# Side-chain edits in a nanobody against a CopG family ribbon-helix-helix protein

The target is a CopG family ribbon-helix-helix protein from Bacillota, possibly a single domain of it: MAGRPPKDDSRDKQYRVRLNDAEDDMLSYCSQQTGEAKSEIFRKALKAYYENAKYVKTALTDEEEEYEDYGLDHISLKRTISCPHCGAANNMDFEEDCDSSSEERQMGPEITYFFDWKDCECVACHKKFRVHGHISEYPMGAYNYEEINVEEE

The starting binder is a nanobody of 125 residues: QVQLQESGGGLVQPGSSLRLSCAASGFVFSKYVMHWVRQAPGKGPEWVSIISSDGSEKNYATSVKGRFSISRDNPSKTLYLQMNSLRPEDSAVYYCARPNLRRSPDLPPELRFYRGQGTQVTVSS

Here is the predicted structure of the unmutated complex.
């Protein structure tokens, strides 16, 4: 049998890290409090740092875009909807007519915006259509998830 | 670029008060809702408080309601957290946070913020 190919999650890379007393104390504290091996603490810290580094880079890139989509007190509910009859783009802002609900969670309130626009008129073909669904904001000021359904009348 | 720098933490006894500050730059501060979030050793992040862009609406986690007060000064681009009647369970690193405008459902909720390096609050006898 030929040698087994490495798996996607194989850990065959190794780095040596010197720690001072304070750094070692922090590592030992985390290991003791969570019950996890020190190697797992390092892997979790690396993942957290990586996600934060991606986030900071995205924020720097978004600096030029901050004027398009101001995060006032809530997320933008503006969407471009394809007409179900002709496919033309229709720009809609669900903030104009929606209901909302709030649920407290670990990172604060989740706000869900519900809308059901039954008589939308396509800007191109002028036929009527329905757009309904919801958009979720969690934590406040951050997009979470949405479901938007578009139907012919 | 968005920058947030927290300050005002320290070591205090139970029942004490502290006032945290957060200096903001790199964005139009007065246009954004702002949060305080904290993280104790060995625990996940925990939301503490939110204040609307104009300061008119405020909300608090149940664990701090009645003891903590959030405020902002938009001209000076500064966010505050007044913490009264501090308890040992309030010990944590406190972060000033602004929501990320990027639409990315791949990020867990606690990472949908810009935040600073944090300021340590330790409450012990």
């Amino acid at each position: 049998m030929a040698g087994r190919p490495p798996k996607d999650d194989s850990r065959d890379k190794q780095y040596r890290v010197r720690l001072n007393d304070a750094e070692d104390d922090m590592l030992s504290y985390c290991s003791q409090q969570t019950g996890e091996a020190k190697s797992e603490i390092f892997r979790k810290a690396l993942k957290a740092y990586y996600e934060n580094a991606k986030y900071v880079k995205t924020a720097l890139t978004d600096e030029e875009e901050e004027y398009e989509d101001y995060g006032l007190d809530h997320i933008s509910l503006k969407r471009t909807i394809s007409c179900p009859h002709c496919g033309a783009a229709n720009n809609m802002d669900f903030e104009e007519d929606c209901d909302s609900s709030s649920e407290e969670r670990q990172m604060g309130p989740e706000i869900t915006y519900f809308f059901d626009w039954k008589d939308c008129e396509c800007v191109a073909c002028h036929k009527k259509f329905r757009v309904h669904g919801h958009i979720s904001e969690y934590p406040m000021g951050a997009y979470n998830y949405e479901e938007i359904n578009v139907e012919e009348e | 670029q968005v920058q947030l720098q927290e300050s005002g933490g320290g070591l205090v006894q139970p029942g004490s008060s502290l006032r945290l500050s957060c200096a903001a730059s790199g964005f139009v501060f007065s246009k954004y809702v702002m949060h305080w979030v904290r993280q104790a050793p060995g625990k996940g992040p925990e939301w503490v408080s939110i204040i609307s862009s104009d300061g008119s609406e405020k909300n608090y986690a149940t664990s701090v309601k009645g003891r903590f007060s959030i405020s902002r000064d938009n001209p000076s681009k500064t966010l505050y957290l007044q913490m009264n009647s501090l308890r040992p369970e309030d010990s944590a690193v406190y972060y000033c946070a602004r929501p990320n405008l990027r639409r990315s459902p791949d990020l867990p909720p606690e990472l949908r913020f810009y935040r600073g390096q944090g300021t340590q609050v330790t409450v012990s006898s």

Residues are numbered sequentially along each chain, without an antibody numbering scheme. All structures and binding outcomes are computed rather than measured.

The site centres on two stretches of target strand and loop, Glu104 to Pro109 and Tyr138 to Asn144, together with a loop around Asp73. The starting binder meets the first stretch with its framework and CDR3, the second mainly with CDR3, and Asp73 with CDR2. Every edit is in the binder, and each variant is built from and compared with the best design so far.

## Leucine 111 to threonine and phenylalanine 113 to tyrosine

With leucine 111 changed to threonine and phenylalanine 113 to tyrosine, binding is expected to decrease. In CDR3, Leu111 has no lasting target contact, while Phe113 rests against the target's Met107 and Pro139. The variant cannot be placed reliably on the target. A hydroxyl may suit that nonpolar patch poorly, but neither edit is isolated.

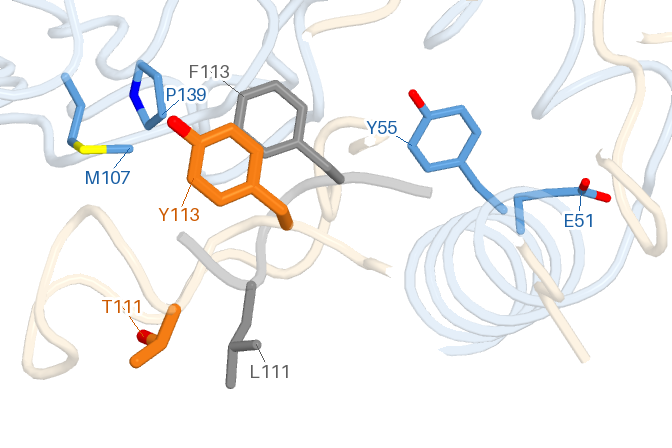
Leucine 111 to threonine and phenylalanine 113 to tyrosine, with old side chains gray, new ones orange and target residues, including Met107 and Pro139, blue. Only one of the repeated predictions is pictured each time, with dashes for its possible hydrogen bonds; some don't hold up in repeat predictions, and the text doesn't count them.

## Asparagine 100 to methionine and phenylalanine 113 to valine

There is reason to expect that asparagine 100 to methionine with phenylalanine 113 to valine makes binding neither stronger nor weaker. Either residue at CDR3 position 100 only grazes the target's Gly141 and Ala142. The shorter Val113 loses target Met107 and scarcely reaches Pro139. The binder shifts and its Arg112 settles against target Asn144, which may compensate.

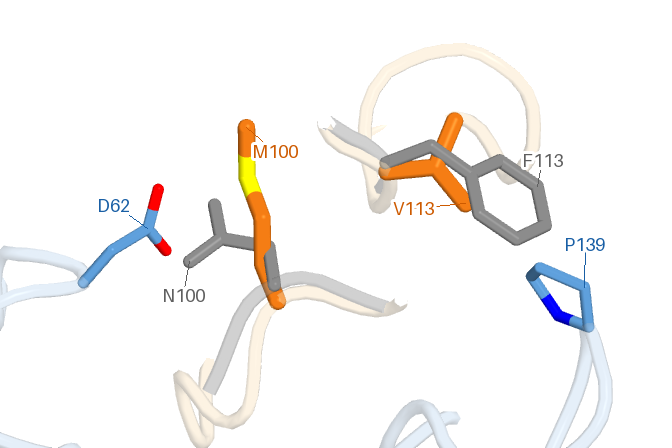
Asparagine 100 to methionine and phenylalanine 113 to valine with target Asp62 and Pro139, the old binder overlaid on the new pose.

## Arginine 102 to glutamine and leucine 107 to histidine

For arginine 102 to glutamine with leucine 107 to histidine, the prediction is no change from the best design so far. The binder moves, but neither CDR3 position holds a steady target contact before or after, consistent with the level result.

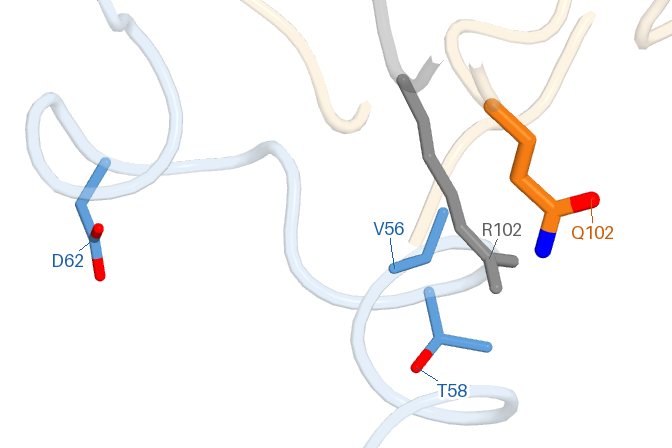
Arginine 102 to glutamine with target Val56, Thr58 and Asp62.

## Arginine 103 to phenylalanine

With arginine 103 changed to phenylalanine, modelled binding appears unaffected. Arg103, in CDR3, lies against the target's Tyr143 but also near its positively charged Arg79. Phenylalanine removes the like-charge pairing, yet in the altered pose it loses Tyr143 and only brushes target Asn52. The two effects may cancel.

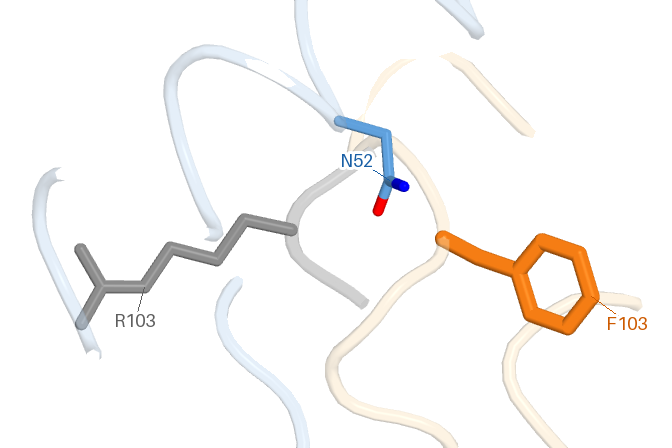
Arginine 103 to phenylalanine with target Asn52, the old binder overlaid on the new pose.

## Proline 109 to tyrosine

Modelling proline 109 to tyrosine suggests poorer binding. The binder's Pro109, in CDR3, fits against the target's Met107 and Tyr138, whereas the variant finds no dependable bound position. Proline is compact and restricts the backbone, so a large aromatic replacement may crowd the patch or loosen the loop.

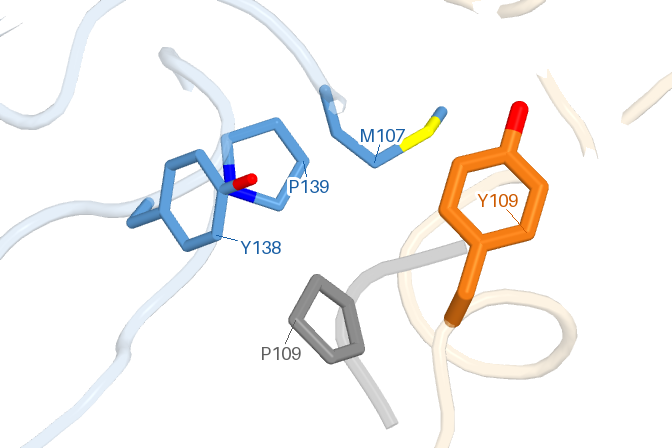
Proline 109 to tyrosine with target Met107, Tyr138 and Pro139, the variant overlaid on the earlier pose.

## Serine 52 to arginine

All told, the serine 52 to arginine variant is predicted to bind no differently. Ser52, in CDR2, touches the target's Asp73. Arginine keeps that contact and adds a hydrogen bond to the aspartate's backbone, while the binder shifts and its Pro109 reaches target Pro139. The contacts do not explain why these additions bring no gain.

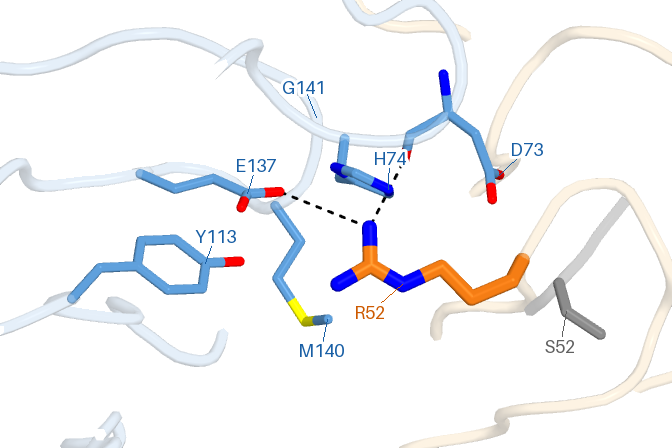
Serine 52 to arginine with target residues including Asp73, His74 and Met140.

## Leucine 111 to methionine

Once leucine 111 is changed to methionine, binding is expected to stay level. The pose changes, but neither hydrophobic side chain engages the target consistently, so there is probably little for this exchange to alter.

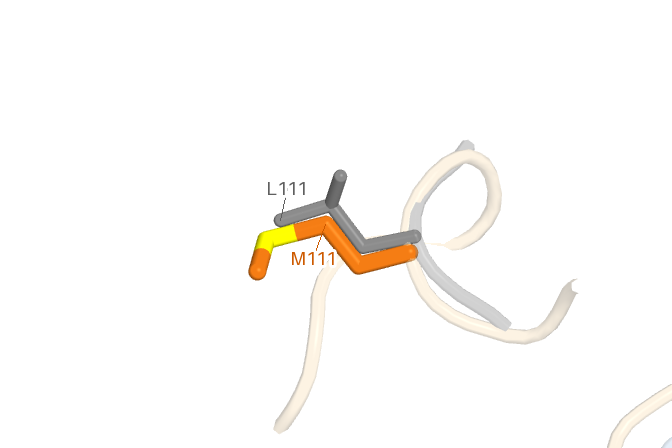
Leucine 111 to methionine, the old binder overlaid on the new pose, with no target residue near enough to draw.

## Phenylalanine 113 to valine

There is reason to expect that phenylalanine 113 to valine alone leaves binding about as strong. As in the paired variant, the binder shifts, position 113 retains only a glancing contact with target Pro139, and the binder's Arg112 gains packing against target Asn144. The aromatic ring therefore seems dispensable.

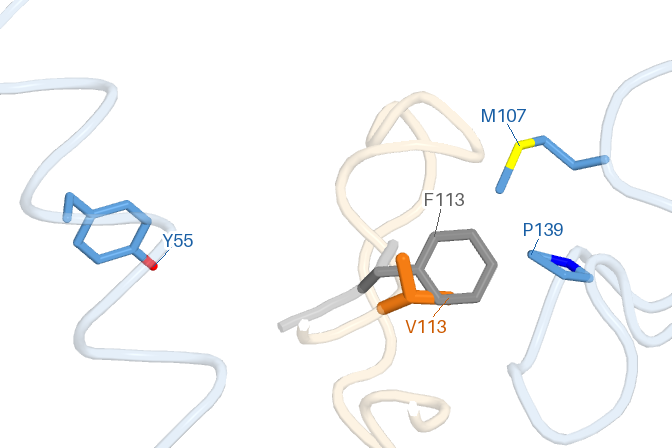
Phenylalanine 113 to valine with target Tyr55, Met107 and Pro139.

## Arginine 112 to serine

Arginine 112 to serine is a predicted regression from the best design so far. Arg112, in CDR3, lies along the target's Pro139 and Ala142 and forms hydrogen bonds to its Tyr138 backbone and to Asn144. The serine variant has no reliable pose. Serine is probably too short to replace a side chain that offers both a long aliphatic stem and a hydrogen-bonding tip.

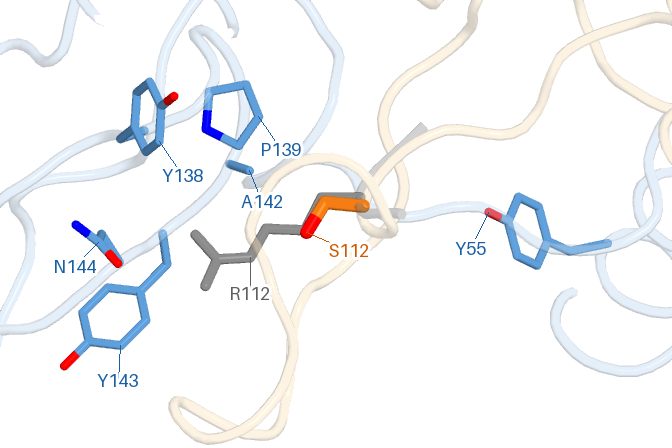
Arginine 112 to serine with target residues including Tyr138, Pro139, Ala142 and Asn144.

## Glutamate 110 to leucine

With glutamate 110 changed to leucine, computed binding appears diminished. Glu110, in CDR3, leans on the target's Met107, and the variant's placement is uncertain. Leucine would ordinarily suit a methionine neighbour, so this contact does not account for the loss. The starting design remains the best so far.

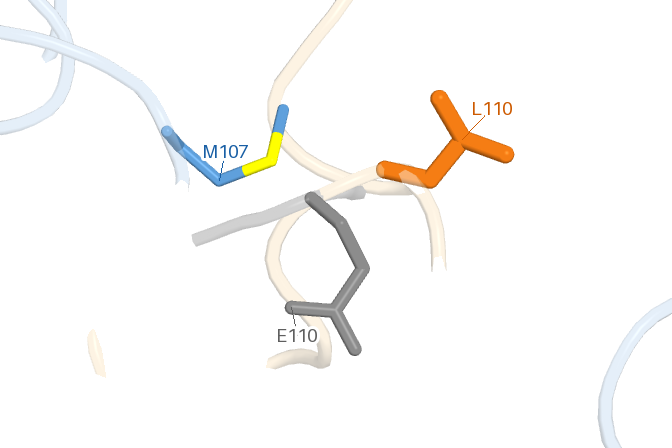
Glutamate 110 to leucine with target Met107, the variant overlaid on the earlier pose.

## Arginine 103 to glycine

Modelling arginine 103 to glycine suggests better binding, and the edit is carried forward. Glycine hardly touches the target's Tyr143, but it removes the positive charge near target Arg79. Elsewhere, the binder's Val33 gains contact with target Asp73, and its Leu101 with target Leu72 and Gly141. Since phenylalanine also removes the charge without benefit, small size probably matters, perhaps by letting other residues approach the target.

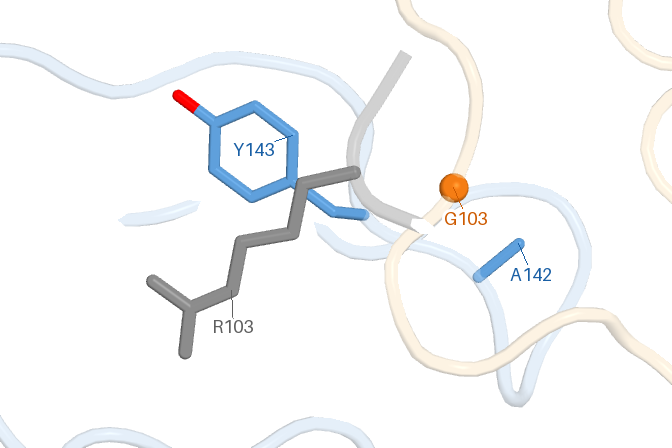
Arginine 103 to glycine with target Ala142 and Tyr143, the old binder overlaid on the new pose.

## Valine 28 to threonine and phenylalanine 113 to leucine

All told, the variant combining valine 28 to threonine and phenylalanine 113 to leucine is predicted to bind more strongly, and both edits are kept. Val28, in CDR1, has no stable target contact. In the shifted pose, the similarly sized but polar Thr28 forms hydrogen bonds to target Glu64 through both backbone and side chain. Leu113 keeps the contact with target Pro139 and gives up Met107. The new hydrogen bonds are a plausible contribution, though the two edits cannot be credited separately.

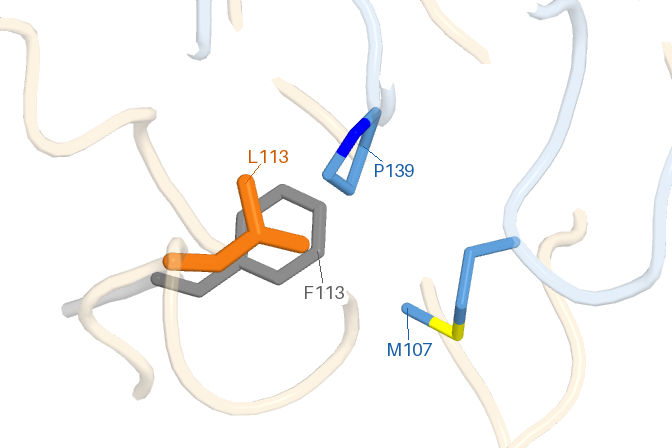
Phenylalanine 113 to leucine with target Met107 and Pro139, the old binder overlaid on the new pose.

## Valine 33 to leucine and leucine 101 to glutamine

Once valine 33 is changed to leucine and leucine 101 to glutamine, binding is expected to increase, and both edits are retained. In CDR1, the longer Leu33 keeps valine's contact with target Asp73 and also reaches the hydrophobic Met140. In CDR3, position 101 trades packing against target Leu72 for a backbone-to-backbone hydrogen bond with Tyr143. The binder repositions, and its Arg102 loses a salt bridge that it makes to target Asp62 in the preceding design. The new contacts may outweigh these losses, but each edit's share is unknown.

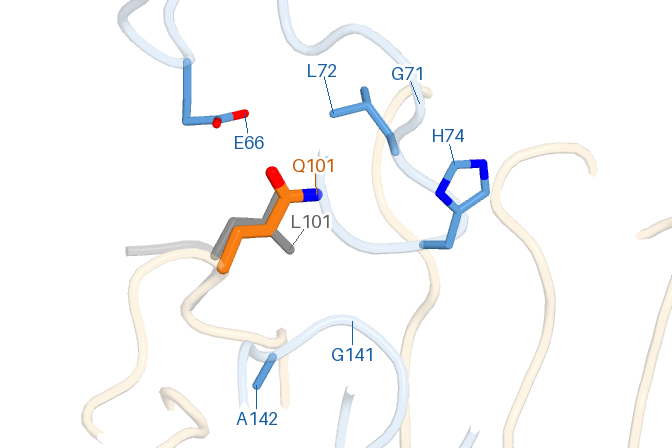
Leucine 101 to glutamine with target residues including Leu72, Gly141 and Ala142, the old binder overlaid on the new pose.

## Glycine 103 to alanine

With glycine 103 changed to alanine, predicted binding appears enhanced, and the edit is carried forward. Glycine's faint contact with target Tyr143 disappears, and alanine has no steady partner of its own. The binder's Pro105 gains contact with target Asn144, while its Gln101 loses the backbone hydrogen bond to Tyr143. The benefit is presumably indirect: alanine remains small but limits backbone freedom, which may steady CDR3.

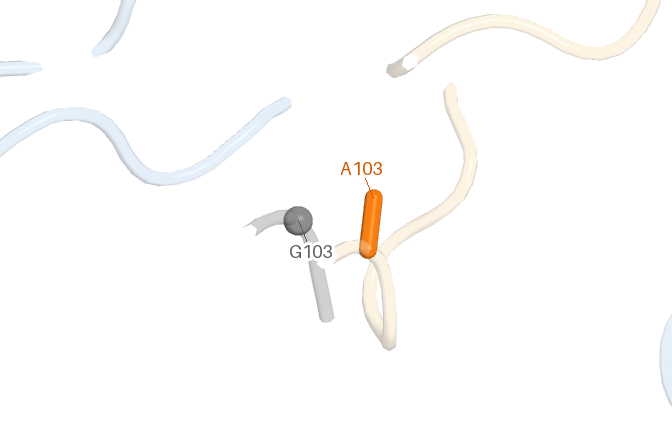
Glycine 103 to alanine, the old binder overlaid on the new pose, with no target residue near enough to draw.

## Proline 109 to isoleucine

Modelling proline 109 to isoleucine suggests poorer binding, and the edit is dropped. Both residues sit against the target's Met107, Tyr138 and Pro139. The binder's Gln101 gains a hydrogen bond to the backbone of target Gly71, but its Glu110 loses contact with Met107. As tyrosine also fares worse here, proline's effect on loop shape may matter more than hydrophobic surface alone.

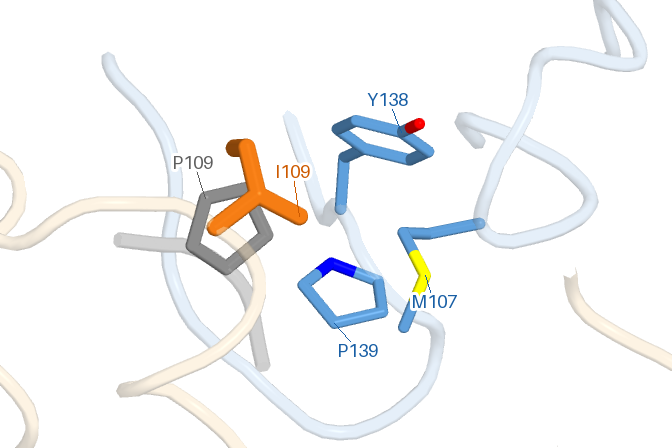
Proline 109 to isoleucine with target Met107, Tyr138 and Pro139.

## Proline 99 to alanine and arginine 112 to glutamine

All told, the variant combining proline 99 to alanine and arginine 112 to glutamine is predicted to bind more weakly, and neither edit is kept. Ala99 preserves proline's contact with target Gly141. Gln112 still lies against target Pro139 and Ala142 but lacks arginine's hydrogen bonds to Tyr138 and Asn144. As the binder moves, its Ile50 meets target Pro109, while its own Pro105 and Pro109 leave target Asn144 and Pro139 respectively. The lost hydrogen bonds are a likely cause, in line with the serine variant, although the edit at position 99 may contribute.

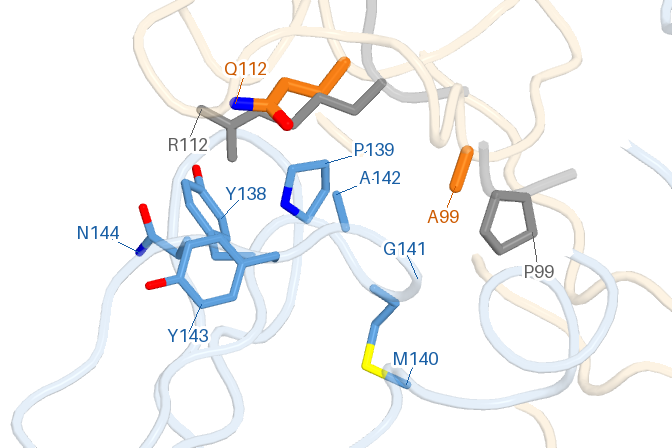
Proline 99 to alanine and arginine 112 to glutamine with target Tyr138 through Asn144.

## The resulting design and what the target favors

The best design overall is the glycine 103 to alanine variant: QVQLQESGGGLVQPGSSLRLSCAASGFTFSKYLMHWVRQAPGKGPEWVSIISSDGSEKNYATSVKGRFSISRDNPSKTLYLQMNSLRPEDSAVYYCARPNQRASPDLPPELRLYRGQGTQVTVSS

It differs from the start by valine 28 to threonine, valine 33 to leucine, leucine 101 to glutamine, arginine 103 to alanine and phenylalanine 113 to leucine. Its predicted binding is far better, and its interface is modelled with moderate confidence.

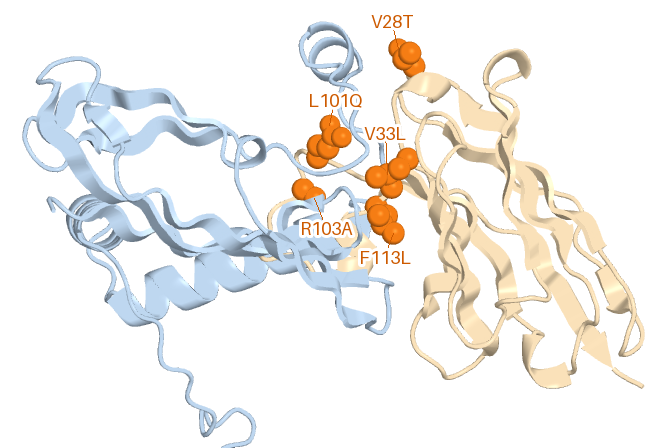
The whole final complex, with the target pale blue, the binder pale orange and side chains that differ from the start as orange spheres.

The predictions favor a binder that covers the target's Met107 and its Tyr138 to Asn144 stretch. In CDR3, this means proline at 109, glutamate at 110 and the long, hydrogen-bonding arginine at 112. The binder's Pro45 and Trp47 also form hydrogen bonds to target Gln106, His35 to target Met140 and Ser53 to target Asp73, although no variant tests these positions.

Around this core, the predictions favor a small residue at binder position 103, with alanine ahead of glycine, and accept an aliphatic one at 113. Thr28 with Leu113, and Leu33 with Gln101, are supported only as pairs, and the Thr28 hydrogen bonds are not among the final contacts. The predictions argue against replacing the binder's Pro109, shortening Arg112, placing leucine at 110 or combining Thr111 with Tyr113.